Antibody Fv variants against a bacterial DUF721 domain-containing protein

An arginine near the N terminus of this bacterial DUF721 domain-containing protein was the site's most distinctive residue, meeting both an aromatic ring and an aspartate of the starting antibody. All structures and outcomes here were computed, with effects judged at the predicted interface, and none was measured.

Target: MSRKMILKSQQAILKEDICRMLDSFLIGTVAKPPSMSGYNLTTKVEGKTVTLYVRKDLVPMALEMSNRYKSLWKLFQALSKINWELLKLEHE

Starting Fv: VH: QVQLVQSGAEVKKPGASVKVSCKASGYTFDDYDINWVRQAPGQGLEWMGDIFPEDSDTQYDKKFQGRVTMTRDTSISTAYMELSRLRSDDTAVYYCARLEMDKKEHLSFDVWGQGTTVTVSS VL: DIQMTQSPSFLSASVGDRVTITCRASQGIRDHLAWYQQKPEKAPKRLIYAASKLQSGVPSRFSGSGSGTEFTLTISSLQPEDFATYYCQQGFLYPLTFGQGTKLEIK

Predicted structure:
């Protein structure tokens, strides 16, 4: 193996996993505030905090979709590290 | 058949360096990466790094970056790991292992050396 | 980096028991997981790769399952020679990482 070959292979794998997640994620936190009876999605849009009520039957899916974004962010970070290493190899 | 044979045990003082050898036999040496894994007494396995045969490039765990150097000599089918600026917590058994990549790119270690004990003491 | 967490850390069992060891990854690693057995003063030995594929020469009482973040190693009928320490390892991304180990002892 060469280091470049394995980095390119890992890049391709991460891209596939990222693509599978793009259909079904939510940026933000889905939580039930202590003072409330229902769940909200709290996120930011253009720097402003936005709070959206989550219908009771959607809560399980909304929680899953919010957690999927956290996983997706870890994959972006991993991909960025690989891209940095490939950039260095291509300019040696 | 496929075999990795490591150099003998080493006793070192803090601040010294150690170089462990790993001689391969029974396969085409340049077809597989050699990785190094260590194990402190009573502790688990710790990956140290990978040396790539095509370009002799390396990838090290951050914990060892700046202190470890991994090299290969294809003419004698031997890999080396050198660890510098030794300290007492570097006391461990050091293993070389052959990295296998299957068709779906799973990375794991199919062959291990017998281990080399390195003891660092004042 | 991908952290691998095994449970339990210690397990007491009798010959003939069914034993299950769990390994969890801090992020998805597909099926890129291997299992190793290590006996005292010996090098690790690969038992399973690709989560579920048995290494040639390993007894069929060993099996592996899982994908994504959660994986199990099962020994269907424990034999005297199976008392050892077991490690999982992810082979998905560098740095390659191991679980902390599970020591399997005679009860």
């Amino acid at each position: 193996m060469s280091r470049k070959m394995i980095l390119k292979s890992q890049q391709a794998i991460l891209k596939e996993d990222i693509c599978r997640m793009l259909d079904s994620f939510l940026i933000g936190t889905v939580a039930k505030p202590p003072s409330m009876s229902g769940y909200n999605l709290t996120t930011k849009v253009e720097g402003k905090t936005v709070t959206l009520y989550v219908r009771k039957d959607l809560v399980p899916m909304a929680l899953e979709m919010s957690n999927r974004y956290k996983s997706l962010w870890k994959l972006f970070q991993a991909l960025s590290k690989i891209n940095w290493e490939l950039l260095k190899l291509e300019h040696e | 058949q496929v075999q990795l044979v490591q150099s003998g045990a080493e006793v070192k003082k803090p601040g010294a360096s150690v170089k462990v050898s790993c001689k391969a036999s029974g396969y085409t040496f340049d077809d597989y990466d050699i990785n190094w894994v260590r194990q402190a007494p009573g502790q688990g396995l710790e990956w140290m790094g990978d040396i790539f045969p095509e370009d002799s490039d390396t990838q090290y765990d951050k914990k060892f970056q700046g202190r470890v150097t991994m090299t290969r000599d294809t003419s004698i089918s031997t890999a080396y790991m050198e660890l510098s600026r030794l300290r007492s917590d570097d006391t461990a058994v050091y293993y070389c292992a052959r990295l296998e990549m299957d068709k779906k790119e799973h990375l794991s270690f199919d062959v291990w050396g017998q281990g080399t004990t390195v003891t660092v003491s004042s | 980096d991908i952290q691998m967490t095994q449970s339990p850390s210690f397990l007491s069992a009798s010959v003939g028991d069914r034993v299950t060891i769990t390994c969890r990854a801090s992020q998805g690693i597909r099926d890129h997981l291997a299992w190793y057995q290590q006996k005292p003063e010996k090098a690790p030995k690969r038992l399973i790769y690709a989560a579920s594929k048995l290494q040639s020469g390993v007894p069929s009482r060993f099996s592996g399952s899982g994908s994504g973040t959660e994986f199990t190693l099962t020994i269907s009928s424990l034999q005297p020679e199976d008392f050892a320490t077991y490690y999982c390892q992810q082979g998905f991304l560098y740095p390659l990482t191991f679980g902390q180990g599970t020591k399997l002892e005679i009860k």

H: and L: mark the antibody's heavy and light chains, and unprefixed residues are the target's. Numbering is sequential along each chain. Each mutant was built on and compared with the reference, the best design up to then.

The first mutant had isoleucine in place of H:Phe52, asparagine in place of H:Asp55 and proline in place of L:Phe92. H:Phe52 had covered Met1, Ser2, Arg3 and Ile6, H:Asp55 had grazed Ser2 and Arg3, and L:Phe92 had rested on Ile13 and Leu14, its backbone hydrogen-bonded to Gln10. When these were modeled, the complex was greatly destabilized. No reliable pose emerged, though proline may have distorted CDR-L3.

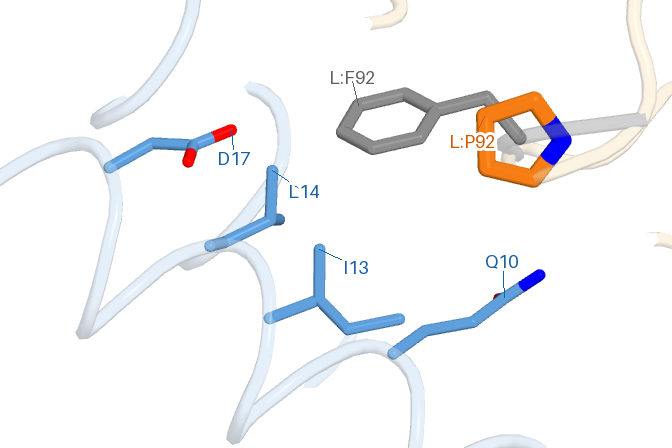
Proline (orange) in place of L:Phe92 (gray), overlaid on the reference pose near target Gln10, Ile13 and Leu14 (blue). These views use one predicted model apiece and draw its polar contacts as dashes; a bond that most other predictions lack is treated as absent in the text.

Threonine went in place of H:Asp30, a CDR-H1 residue without lasting target contact. This mutant looked like a far worse predicted binder than the reference. Its pose was uncertain, and the contacts offered no explanation.

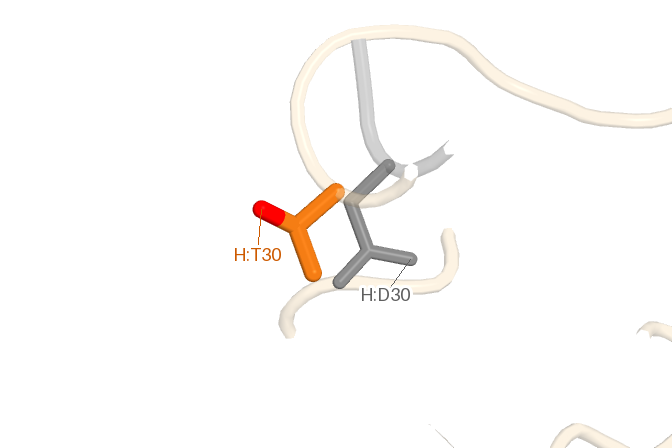
Threonine in place of H:Asp30, with no target residue close enough to draw.

Next came tyrosine in place of H:Phe52, the CDR-H2 ring against Met1, Ser2, Arg3 and Ile6. My read of the prediction: probably a loss in affinity. No dependable pose resulted, so perhaps the added hydroxyl fitted poorly in this background.

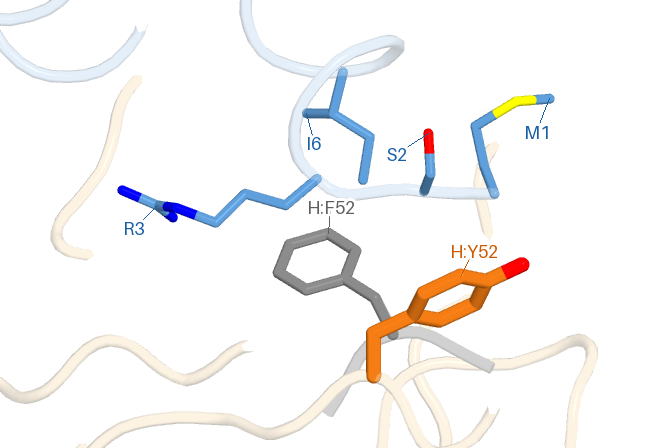
Tyrosine in place of H:Phe52, beside Met1, Ser2, Arg3 and Ile6.

Leucine in place of H:Met101, which had touched Met1 from CDR-H3, was evaluated, and the result was a looser predicted binder. Its placement was unclear, but branched leucine may have adapted less well than flexible methionine.

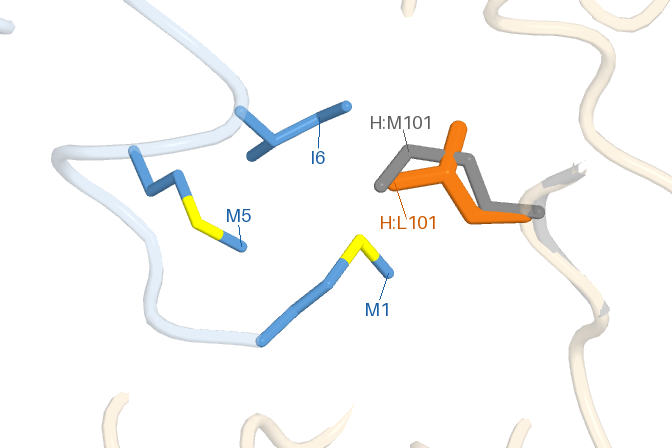
Leucine in place of H:Met101, overlaid on the reference pose near Met1, Met5 and Ile6.

Another mutant put aspartate in place of both H:Phe52 and L:Leu93, and histidine in place of H:Glu54. Both heavy-chain residues had lain against the target's N terminus, and the leucine against Gln10 and Leu14. Incorporating these was predicted to reduce affinity sharply. The model found no convincing pose, plausibly because two hydrophobic contacts became charged.

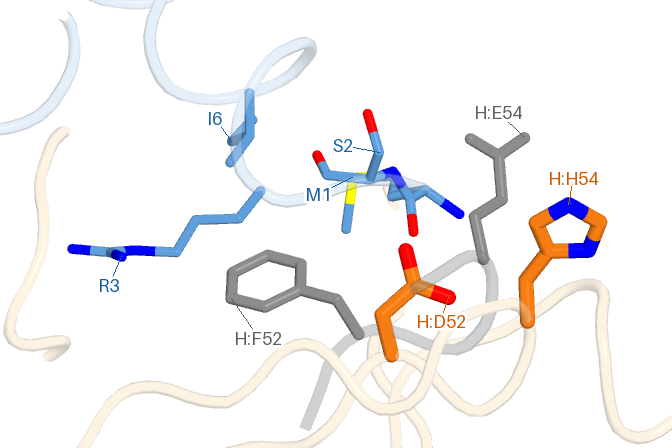
Aspartate in place of H:Phe52 and histidine in place of H:Glu54, near Met1, Ser2, Arg3 and Ile6.

Threonine in place of H:Asp30 and tyrosine in place of H:Phe52 were then combined with glycine in place of H:Glu105, which had hydrogen-bonded to Ser9. When this was modeled, the complex was stabilized, and the mutant became the reference. H:Thr30 made no steady contact, H:Tyr52 covered Met1 and Ser2, and H:Gly105 only skimmed Ser9. H:Asp31 gained a backbone hydrogen bond with Met1, and H:Thr58 and H:Gln59 reached Arg3, while H:Asp33 and H:Glu54 lost their packing. Since the first two replacements had each hurt alone, glycine may have let the interface resettle, but it was never tested separately.

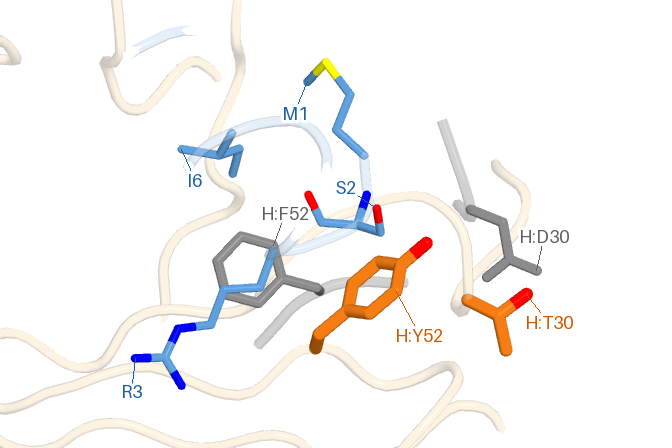
Tyrosine in place of H:Phe52 and threonine in place of H:Asp30, with Met1, Ser2, Arg3 and Ile6.

Serine went in place of H:Asp33, which now only brushed Met1 and Ile6. This mutant looked like a better predicted binder and was carried forward. The serine held no contact, but H:Tyr52 traded Met1 for Arg3 and Ile6, and H:Thr58 lost its bond to Arg3. Removing a charge beside two hydrophobic side chains probably helped.

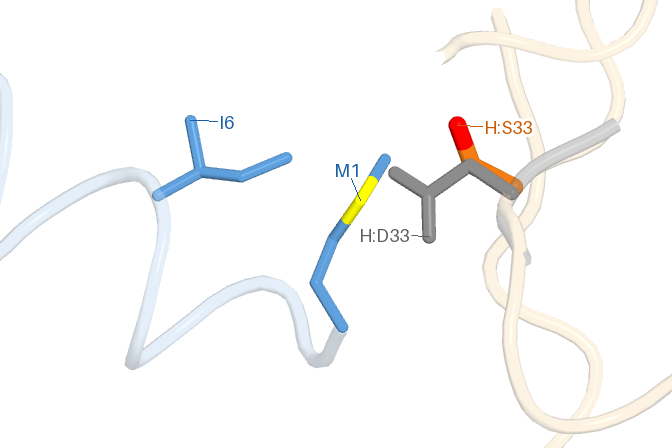
Serine in place of H:Asp33, near Met1 and Ile6.

Then came glutamine in place of H:Leu99, a CDR-H3 residue packed against Met1. My read of the model: probably a loss in affinity. Glutamine merely grazed Ile6, H:Tyr52 shifted from Arg3 and Ile6 back to Met1, and L:Arg30 lost its hydrogen bond to the Ile13 backbone. A polar amide apparently suited this greasy spot less well.

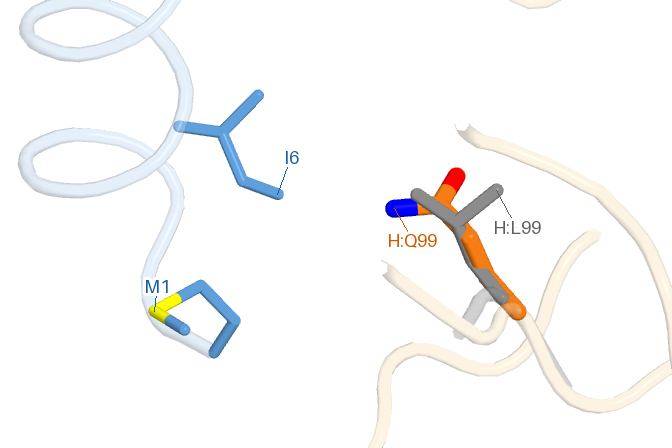
Glutamine in place of H:Leu99, near Met1 and Ile6.

Glutamine in place of H:Glu54, alanine in place of H:Asp57 and tryptophan in place of H:Met101 were evaluated together. The glutamate had lacked a steady partner, the aspartate had salt-bridged Arg3, and the methionine had touched Met1 and Ile6. The result was a much looser predicted binder with no trustworthy pose. Losing the ion pair or crowding the helix could have been responsible.

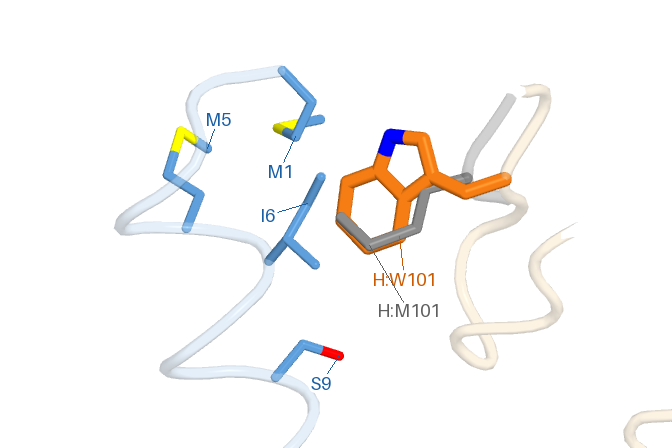
Tryptophan in place of H:Met101, near Met1, Met5, Ile6 and Ser9.

Tyrosine went in place of both H:Glu54 and H:Leu99, with leucine in place of L:His32. The glutamate had been unengaged, H:Leu99 had met Met1, and the histidine had brushed Ile13. Incorporating these was predicted to reduce affinity greatly. The pose was unresolved, though tyrosine may have been too large or polar beside Met1.

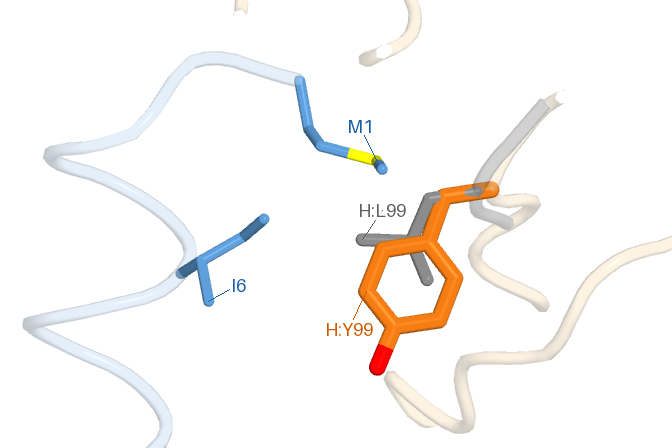
Tyrosine in place of H:Leu99, overlaid on the reference pose near Met1 and Ile6.

The next mutant had aspartate in place of H:Tyr52, tryptophan in place of H:Asp57 and methionine in place of L:Leu93. The tyrosine had covered Ser2, Arg3 and Ile6, H:Asp57 had paired with Arg3, and the leucine had touched Leu14 and Ala78. When these were modeled, the complex was strongly destabilized. H:Asp52 hydrogen-bonded to the Arg3 backbone and H:Trp57 to Glu85, both also touching Arg3, while L:Met93 kept only Ala78. The new bonds seemingly could not repay the lost salt bridge and hydrophobic packing.

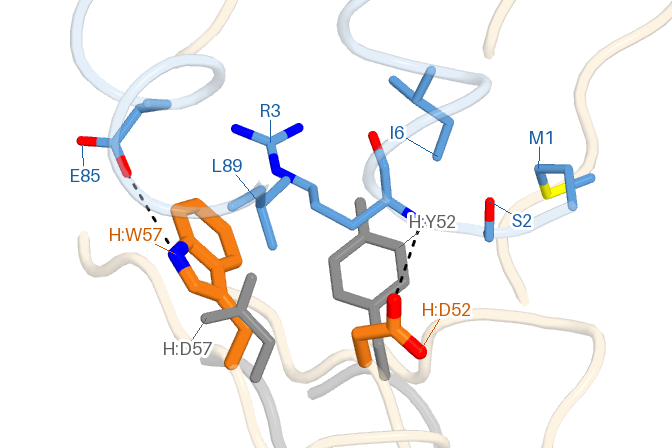
Aspartate in place of H:Tyr52 and tryptophan in place of H:Asp57, near Arg3, Ile6 and Glu85.

Serine went in place of H:Tyr32, threonine in place of L:Phe92 and arginine in place of L:Tyr94. H:Tyr32 had grazed Met1, both light-chain residues had contacted Gln10, and the phenylalanine had covered Ile13 and Leu14. This mutant looked like a far worse predicted binder. It could not be placed reliably, perhaps because that hydrophobic patch lost its aromatic cover.

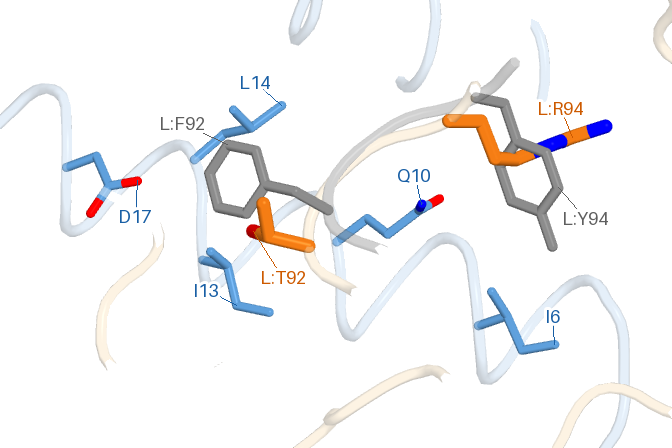
Threonine in place of L:Phe92 and arginine in place of L:Tyr94, near Gln10, Ile13 and Leu14.

Isoleucine in place of H:Asp57 came with serine in place of L:Gln27 and tryptophan in place of L:Leu93. The originals had, respectively, salt-bridged Arg3, skimmed Lys74 and Leu75, and touched Leu14 and Ala78. My read of the prediction: probably a large loss in affinity. Isoleucine met Arg3 without pairing its charge. Tryptophan reached Gln10, Leu14 and Ile82 but may have crowded L:Phe92, which lost Leu14 and its bond to Gln10.

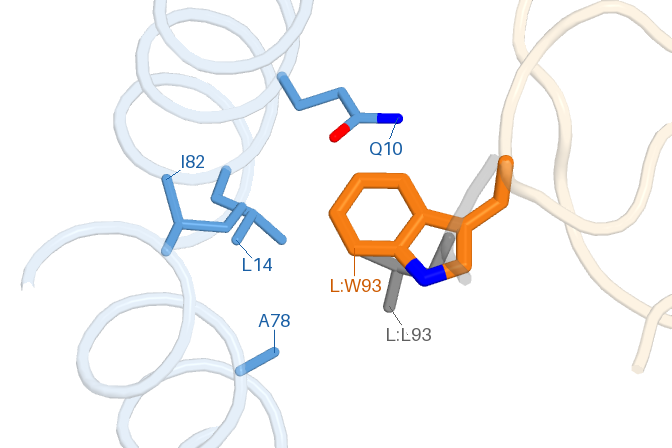
Tryptophan in place of L:Leu93, among Gln10, Leu14, Ala78 and Ile82.

Tyrosine in place of H:Asp31, valine in place of L:His32 and methionine in place of L:Tyr94 were evaluated next. The originals had bonded to the Met1 backbone, brushed Ile13 and leaned on Gln10, respectively. The result was a much looser predicted binder. Without a credible pose, the cause stayed unclear.

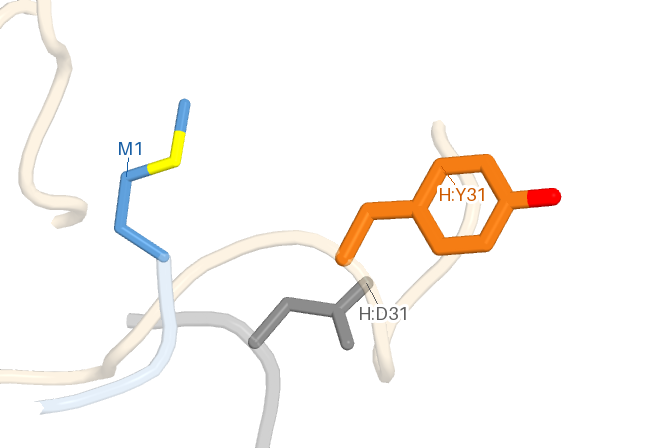
Tyrosine in place of H:Asp31, beside Met1.

Phenylalanine went in place of H:Tyr52, lysine in place of H:Gly105 and threonine in place of L:Tyr94. H:Tyr52 had covered Ser2, Arg3 and Ile6, the glycine had skimmed Ser9, and L:Tyr94 had leaned on Gln10. Incorporating these was predicted to boost affinity, and all three were kept. Phenylalanine added Met1, lysine lay against Ser9, and threonine hydrogen-bonded to Gln10. H:Asp50 gained a salt bridge with Arg3, H:Met101 moved to Met5, and L:Phe92 lost its Gln10 bond. Fuller contact along the helix may explain the gain, though no replacement was isolated.

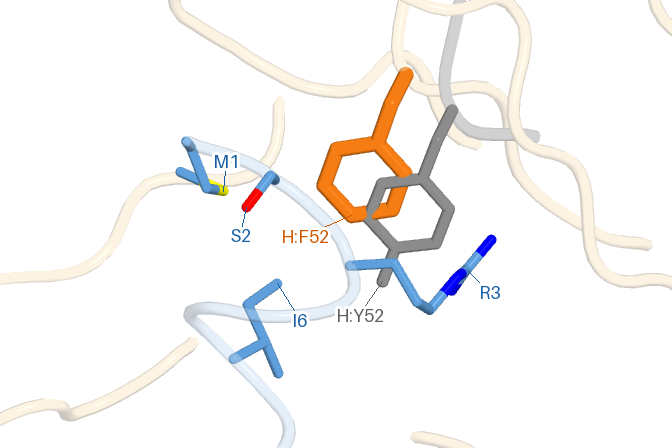
Phenylalanine in place of H:Tyr52, against Met1, Ser2, Arg3 and Ile6.

That mutant was the best overall, predicted to be far better than the start, with moderate confidence in its interface. It differed from the start by H:Thr30, H:Ser33, H:Lys105 and L:Thr94.

Final Fv: VH: QVQLVQSGAEVKKPGASVKVSCKASGYTFTDYSINWVRQAPGQGLEWMGDIFPEDSDTQYDKKFQGRVTMTRDTSISTAYMELSRLRSDDTAVYYCARLEMDKKKHLSFDVWGQGTTVTVSS VL: DIQMTQSPSFLSASVGDRVTITCRASQGIRDHLAWYQQKPEKAPKRLIYAASKLQSGVPSRFSGSGSGTEFTLTISSLQPEDFATYYCQQGFLTPLTFGQGTKLEIK

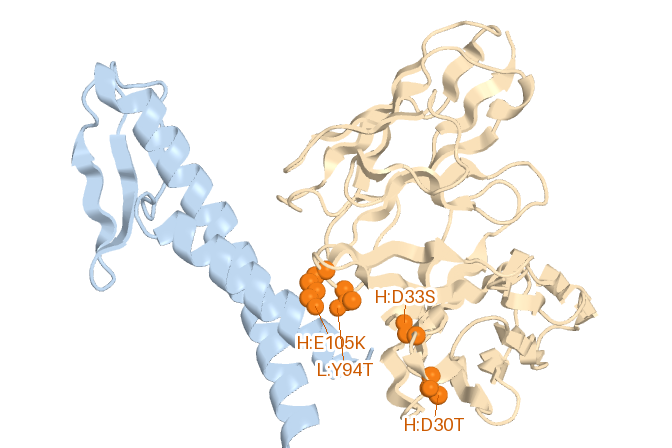
The final complex, with the target pale blue, the binder pale orange and side chains differing from the start as orange spheres.

The predictions favored hydrophobic cover for Met1, Met5 and Ile6, supplied by an aromatic ring at H:52 together with H:Leu99, H:Met101 and H:Leu107, and a small neutral residue nearby at H:33. Arg3 was served by the carboxylates of H:Asp50 and H:Asp57, plus H:Gln59. Farther along the helix, H:Lys105 met Ser9, L:Thr94 gave Gln10 a polar partner, L:Phe92 and L:Leu93 covered Ile13 and Leu14, and L:Arg30, never varied, paired with Glu16 and Asp17. The models disfavored glutamine at H:99 and leucine at H:101. On the weaker evidence of combined replacements, they also argued against charge at H:52, removing the acid at H:57, and giving up L:Phe92 or L:Leu93.